# Reshaping a minibinder against a PepSY domain

The surface this binder covers has three parts: an exposed strand edge, a largely hydrophobic helix face and a stretch near the N-terminus. It belongs to the target, a PepSY domain-containing protein from a Gemmataceae bacterium.

Target sequence: MASVTLEEMQQDDLVMSVARALALANEAAITQGTDPAASLVTITEETPPTGRAWRINYGPREYVNRRGGDLIVVVDERSGDVLRVLRGQ

Starting binder, 94 residues: DEEEYLEIIIKFTLTLPDEDDEEEEANVEIRIIFIKEGGENVVIFEIDIKYEDGEEEEEDADYNVPIDVTDELDEDDYKKIIKEIFDAAVKILQ

The binder's first strand pairs with the backbone of target V41 and I43, then runs on toward target V4 and L6. Its helix lies across target M9, V15, A19 and L22. Every structure and outcome here comes from computation, not experiment.

Each mutant is built on and compared with the template, the best design so far.

## Mutant 1

Is K11→S, F12→Y and I82→W an improvement on the template?

Prediction: No, a large step backward. In the template, binder F12 rests on target V4 and M9, and binder I82 on target V15, V18 and A19. The mutant cannot be placed reliably, so crowding by the larger side chains is only a guess.

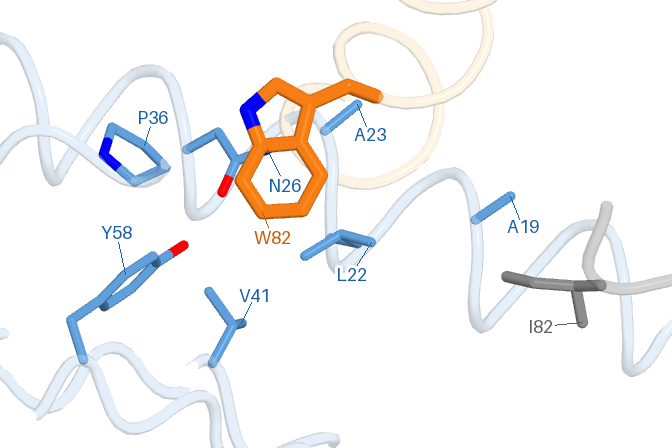
I82→W overlaid on the template's pose, with the old side chain gray, the new one orange and target residues, including A19, L22 and N26, blue. Dashes in these pictures mark polar contacts in a single prediction; some don't hold up in repeat predictions, and the text doesn't count them.

## Mutant 2

How do T13→H, L14→H and T15→R alter recognition of the target?

Prediction: Recognition worsens. Binder position 14 trades target V4, T5 and M9 for L6 alone, and position 15 loses its backbone hydrogen bonds to target V4 and L6. This end of the strand seems to lose its anchorage.

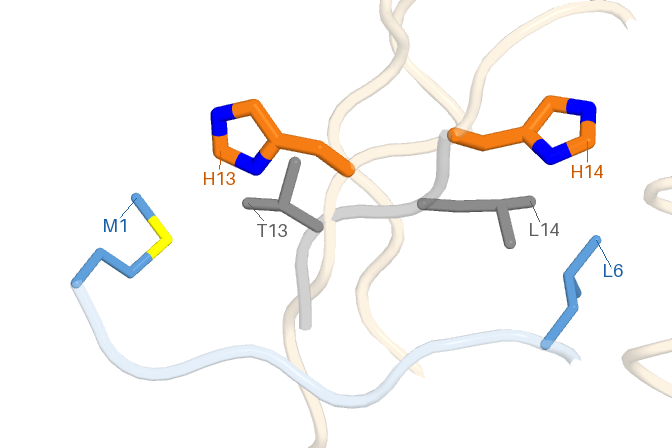
L14→H and T13→H near target M1 and L6, with the template overlaid on the new pose.

## Mutant 3

Are I10→V, E25→F and Y78→I together enhancing, neutral or detrimental for modelled affinity?

Prediction: Detrimental. Binder V10 still meets target I43, and binder F25 gains target M1 and S3. On the helix, binder I78 keeps target A19 and L22 but cannot hydrogen-bond to N26. Losing the tyrosine may outweigh the new packing.

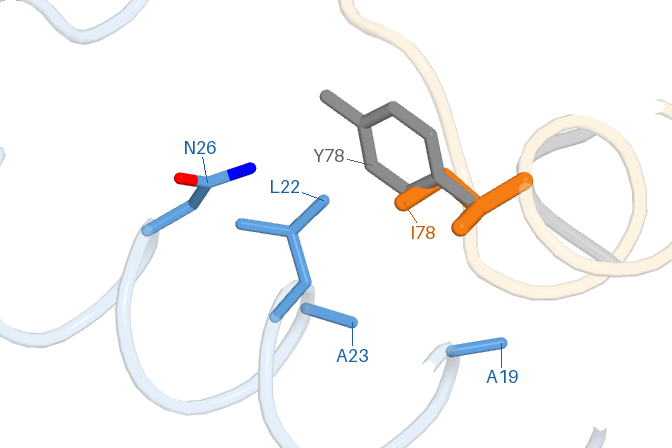
Y78→I beside target A19, L22, A23 and N26.

## Mutant 4

If only better predicted binding counts, does K11→R with T15→I and Y78→Q qualify?

Prediction: It doesn't; binding falls sharply. The binder strand gains hydrogen bonds to target E45 while losing its bond to target L6. Binder Q78 only grazes the patch that tyrosine covers, a plausible cost of putting a polar chain against hydrophobic surface.

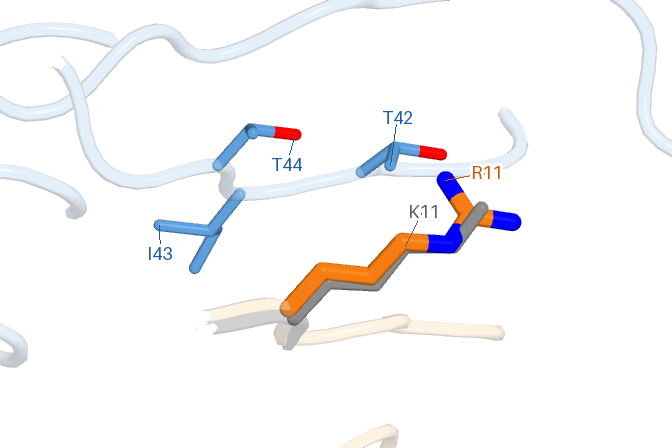
K11→R beside target T42, I43 and T44.

## Mutant 5

Do I9→W and Y78→F make the modelled binder any weaker or stronger?

Prediction: Neither, just about equivalent. Binder W9 preserves the strand pairing and the packing against target L40 and T42. Binder F78 covers target A19, L22 and A23 without the bond to N26, suggesting that the ring matters more than its hydroxyl. The starting design remains the template.

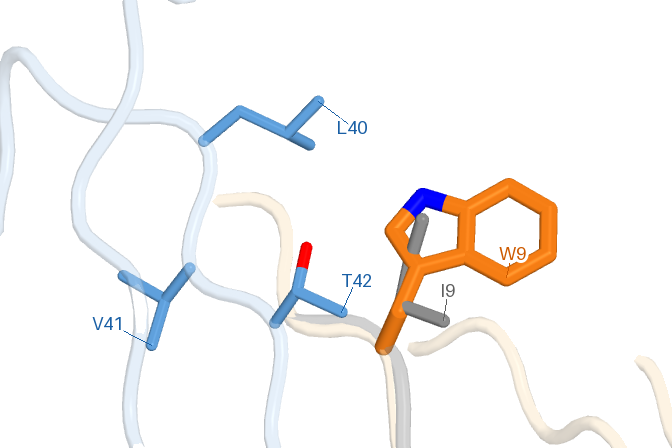
I9→W beside target L40, V41 and T42.

## Mutant 6

Would you keep or drop K79→Y with K83→R?

Prediction: Keep it; binding improves. Binder Y79 gives up target A19 but hydrogen-bonds to D12 and lies against V15 and M16. Binder R83 retains the salt bridge to target D12 and reaches the backbone of M9 and Q11, as arginine's branched tip can donate in several directions. Either swap could supply the gain, and both enter the template.

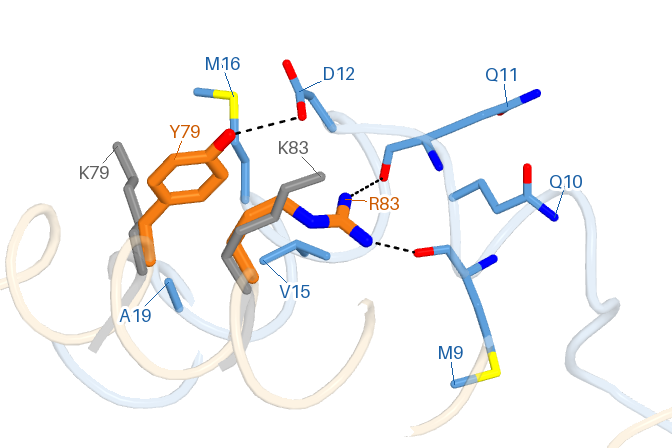
K83→R and K79→Y among target M9, Q11, D12, V15 and M16.

## Mutant 7

Does the mutant carrying L6→Q, E25→L and E75→A improve on the template?

Prediction: Yes, an improvement. The contacts do not explain it: binder Q6 has no stable partner, binder L25 only brushes target M1, and binder A75 keeps target R20 while leaving A19. All three swaps carry forward.

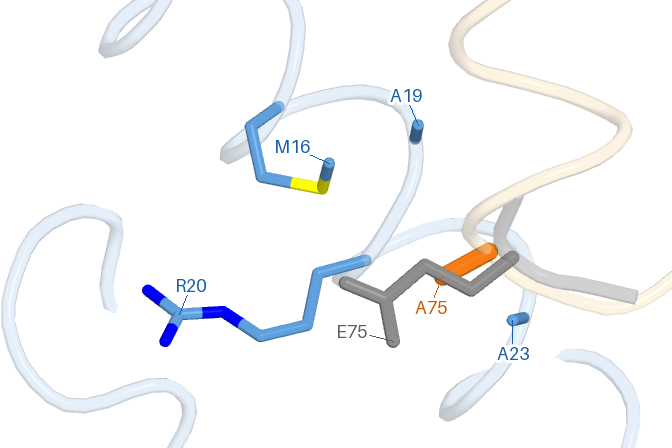
E75→A beside target M16, A19, R20 and A23.

## Mutant 8

What do L14→K and R83→Q do to recognition?

Prediction: Recognition becomes much worse. Neither new residue holds a lasting contact. Binder position 14 leaves target V4, T5 and M9, a patch probably ill suited to a charge. Position 83 loses its hydrogen bonds to the target backbone, and neutral glutamine cannot form the salt bridge with target D12.

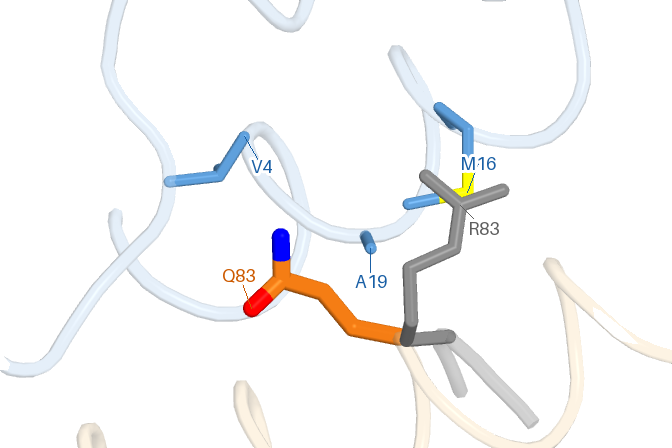
R83→Q with target V4, M16 and A19, the template overlaid on the new pose.

## Mutant 9

How would you classify the effect of Y5→F, Y78→H and F86→K on computed affinity?

Prediction: Strongly detrimental. Binder H78 retains only target L22. Binder F5 picks up target R61, and binder K86 forms a salt bridge with target D12, but these gains apparently cannot make up for replacing the hydrophobic rings on the helix.

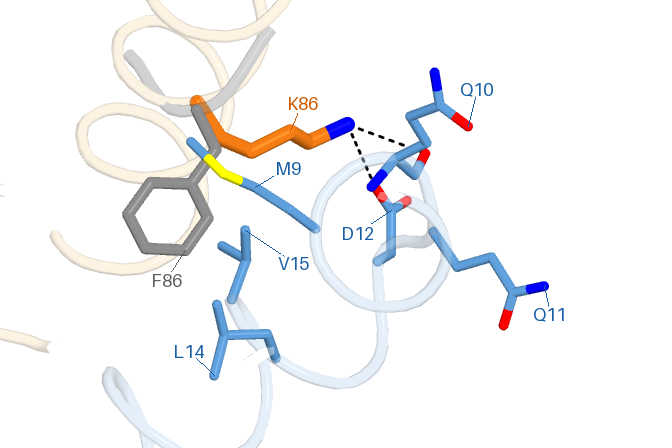
F86→K among target M9, D12, L14 and V15.

## Mutant 10

Does I9→L with A75→Y and Y79→L qualify as a gain in expected binding?

Prediction: It doesn't; binding goes down. Binder L9 stays paired with the target strand but loses target L40, and binder L79 cannot hydrogen-bond to target D12. Added packing, including binder Y75 against target A19, does not appear to compensate. No single swap can be blamed.

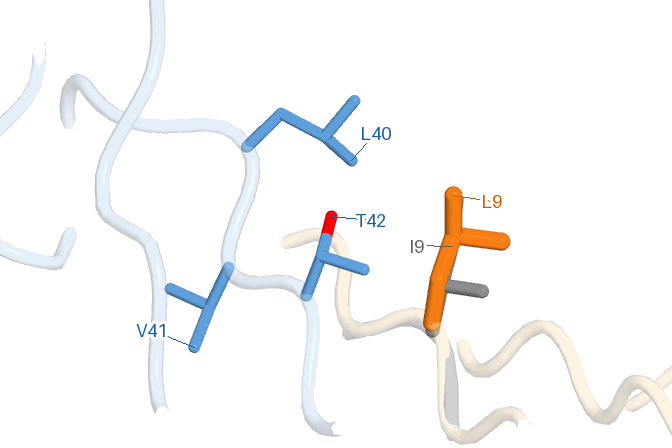
I9→L beside target L40, V41 and T42.

## Mutant 11

Is the binder predicted to be weaker or stronger with E4→Q and F86→W?

Prediction: About equivalent. Binder Q4 loses the salt bridge to target R61. Binder W86 still covers target M9 and V15 and hydrogen-bonds to the M9 backbone, while binder R83 gives up its own bond there. The changes may cancel, or each may be small. The template stands.

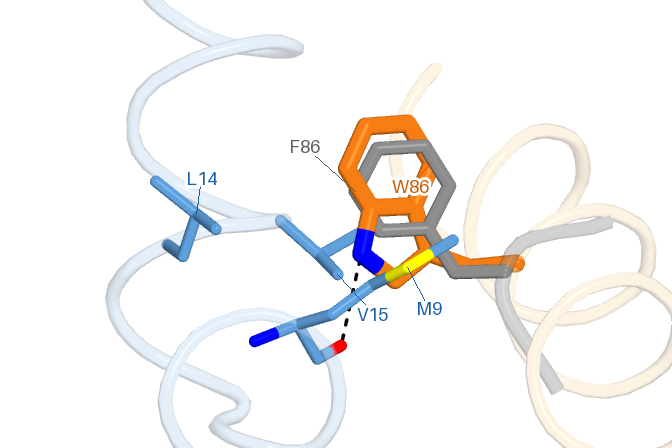
F86→W beside target M9, L14 and V15.

## Mutant 12

Should F12→K, Y78→M and F86→T be kept or dropped?

Prediction: Drop them; binding suffers badly. Binder K12 pairs with target E45, but leaves M9 and approaches the like charge of target R52. Binder M78 holds only target L22, and the short binder T86 scarcely reaches the surface. Removing these aromatic rings together probably strips out much of the hydrophobic interface.

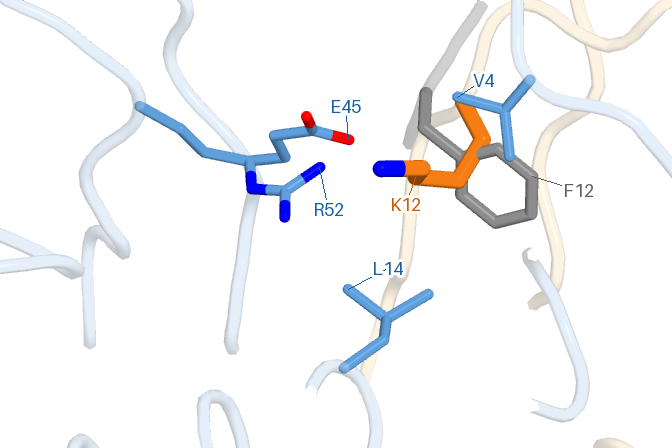
F12→K near target V4, L14, E45 and R52, with the template overlaid on the new pose.

## Mutant 13

Is Y78→R with V90→I an advance on the template?

Prediction: No, a large step backward. Binder I90 adds target M9 to its contacts, but binder R78 loses target A19, A23 and N26, keeping only L22. A flexible, charged chain looks like a poor substitute for the ring.

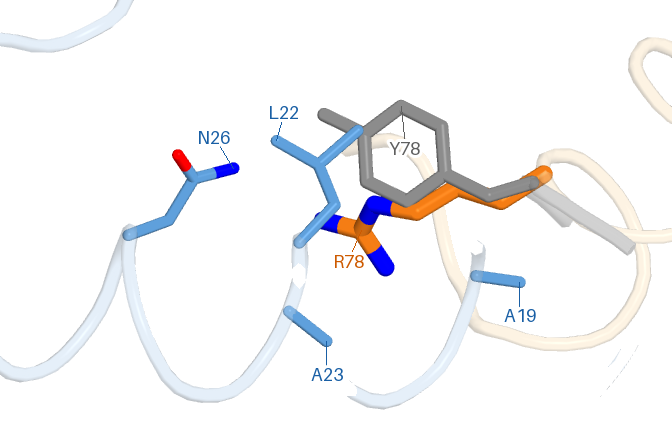
Y78→R beside target A19, L22, A23 and N26.

## Mutant 14

How does recognition respond to E7→F and A89→Y?

Prediction: It worsens. Binder F7 adds target R61 and binder Y89 settles against target M9, while binder L93 loses target L6. The bulk at 89 might displace the end of the helix, though the contacts give no clear cause.

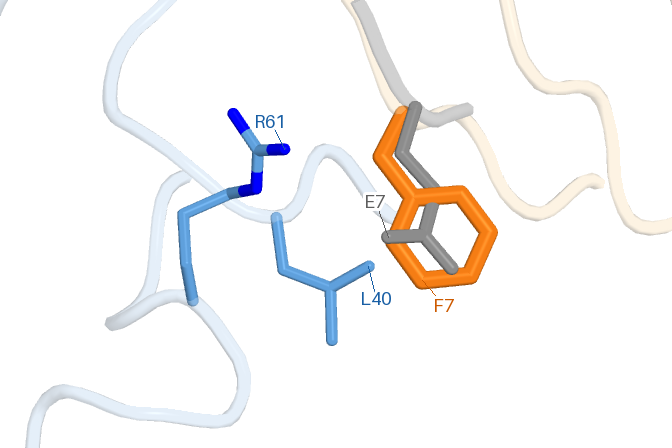
E7→F beside target L40 and R61.

## Mutant 15

For modelled affinity, is Y5→K with F12→K enhancing, neutral or detrimental?

Prediction: Strongly detrimental. Binder position 5 is marginal before and after, which points toward position 12. Lysine there again exchanges target M9 for a salt bridge with E45, and binder L14 and V90 lose packing too. The ion pair seems a poor return for the lost ring.

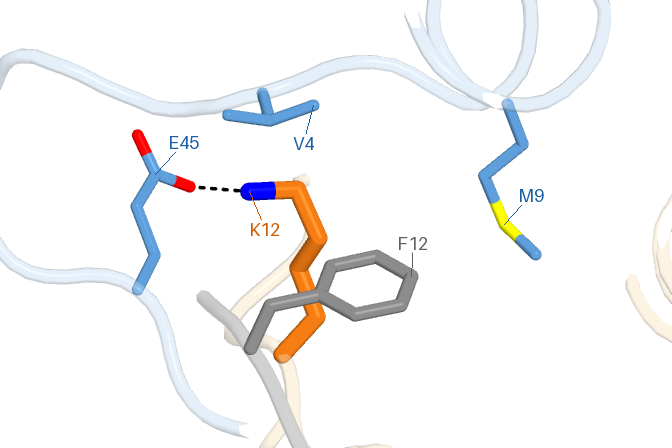
F12→K beside target V4, M9 and E45.

## Mutant 16

With better predicted binding as the requirement, do I10→F, L14→V and Y79→L qualify?

Prediction: They don't; binding is roughly flat. Binder F10 keeps target I43 and extends to V18 and L22, while binder V14 sits against target L6 and M9. The ring's wider reach may offset losses elsewhere, including the bond from binder position 79 to target D12. The template is unchanged.

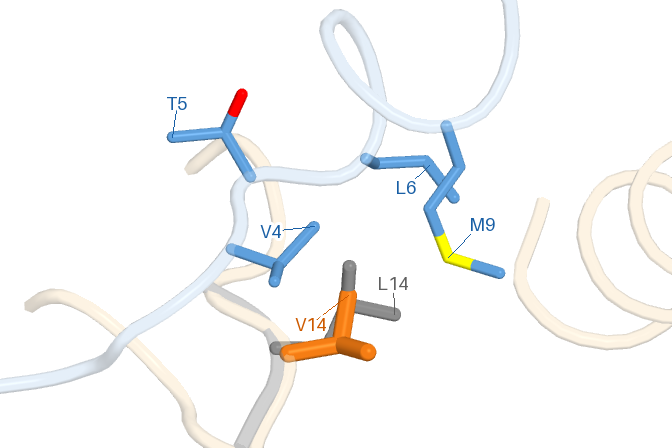
L14→V beside target V4, T5, L6 and M9.

## Mutant 17

Do Y78→W, I82→A and F86→M weaken or strengthen computed binding?

Prediction: They weaken it greatly. Binder W78 loses target A23 and N26, and binder A82 leaves target A19 and hardly reaches V15. Binder M86 keeps the same partners as phenylalanine. A gap at 82 and an ill-fitting ring at 78 are both plausible causes.

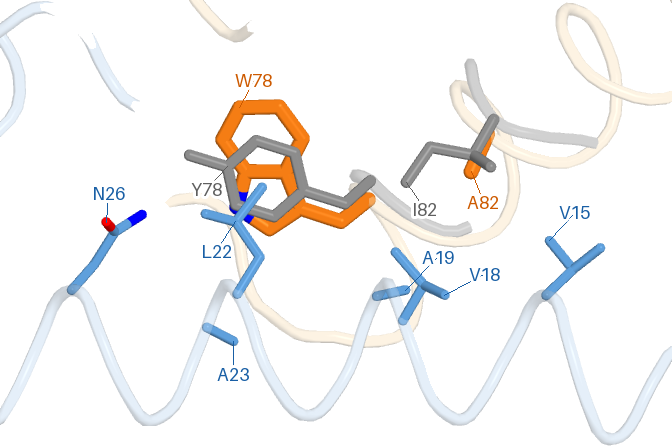
Y78→W and I82→A facing target V15, V18, A19, L22, A23 and N26.

## Mutant 18

Would you keep or drop E7→K, A75→K and I82→L?

Prediction: Keep them; binding improves. Binder K7 preserves the contacts with target L40 and V41. Binder K75 spans target M16 and R20, presumably using its long hydrocarbon stem, since its charge would not attract arginine. Binder L82 shifts from target V15 to V18 while holding A19. The three swaps enter the template together, their separate contributions unknown.

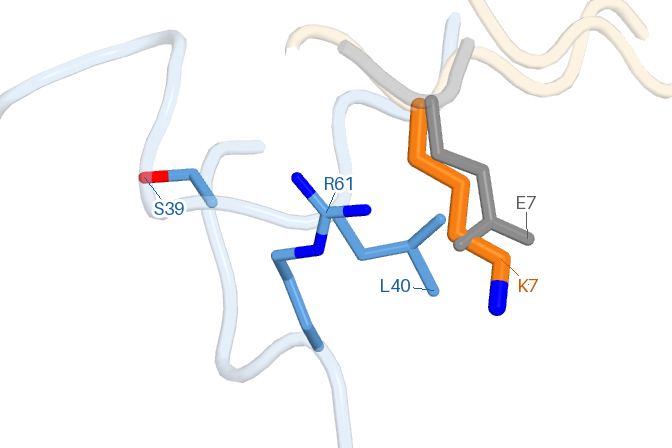
E7→K beside target S39, L40 and R61.

## The resulting design

Mutant 18 is the best overall: DEEEYQKIIIKFTLTLPDEDDEEELANVEIRIIFIKEGGENVVIFEIDIKYEDGEEEEEDADYNVPIDVTDELDKDDYYKILREIFDAAVKILQ

It differs from the start by L6→Q, E7→K, E25→L, E75→K, K79→Y, I82→L and K83→R. It is predicted to be far better than the starting design, with a confidently modelled interface.

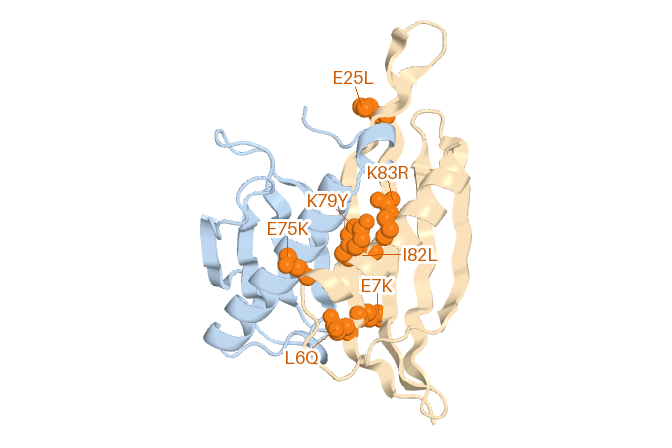
The final complex, with the target pale blue, the binder pale orange and side chains that differ from the start as orange spheres.

## What this target wants from a binder

Because every mutant combines swaps, preferences at single positions are inferences.

Along the binder strand, the predictions favor backbone pairing from positions 7, 9 and 11 to target V41 and I43, and from 13 and 15 to target V4. Pairing survives several side-chain changes, but hydrophobic cover over target V4 and M9 seems less forgiving. Binder position 12 does best with phenylalanine, and 14 with leucine or possibly valine.

Along the binder helix, they favor tyrosine or phenylalanine at 78 over target A19 and L22, leucine or isoleucine at 82, and phenylalanine or tryptophan at 86 over target M9 and V15. Binder Y79 and R83 supply polar contacts around target D12, while binder V90 and L93 cover target L6 and M9.

The predictions disfavor charges at binder positions 12, 14, 78 and 86, a much larger or smaller residue at 82, and giving up hydrophobic packing in exchange for a new salt bridge.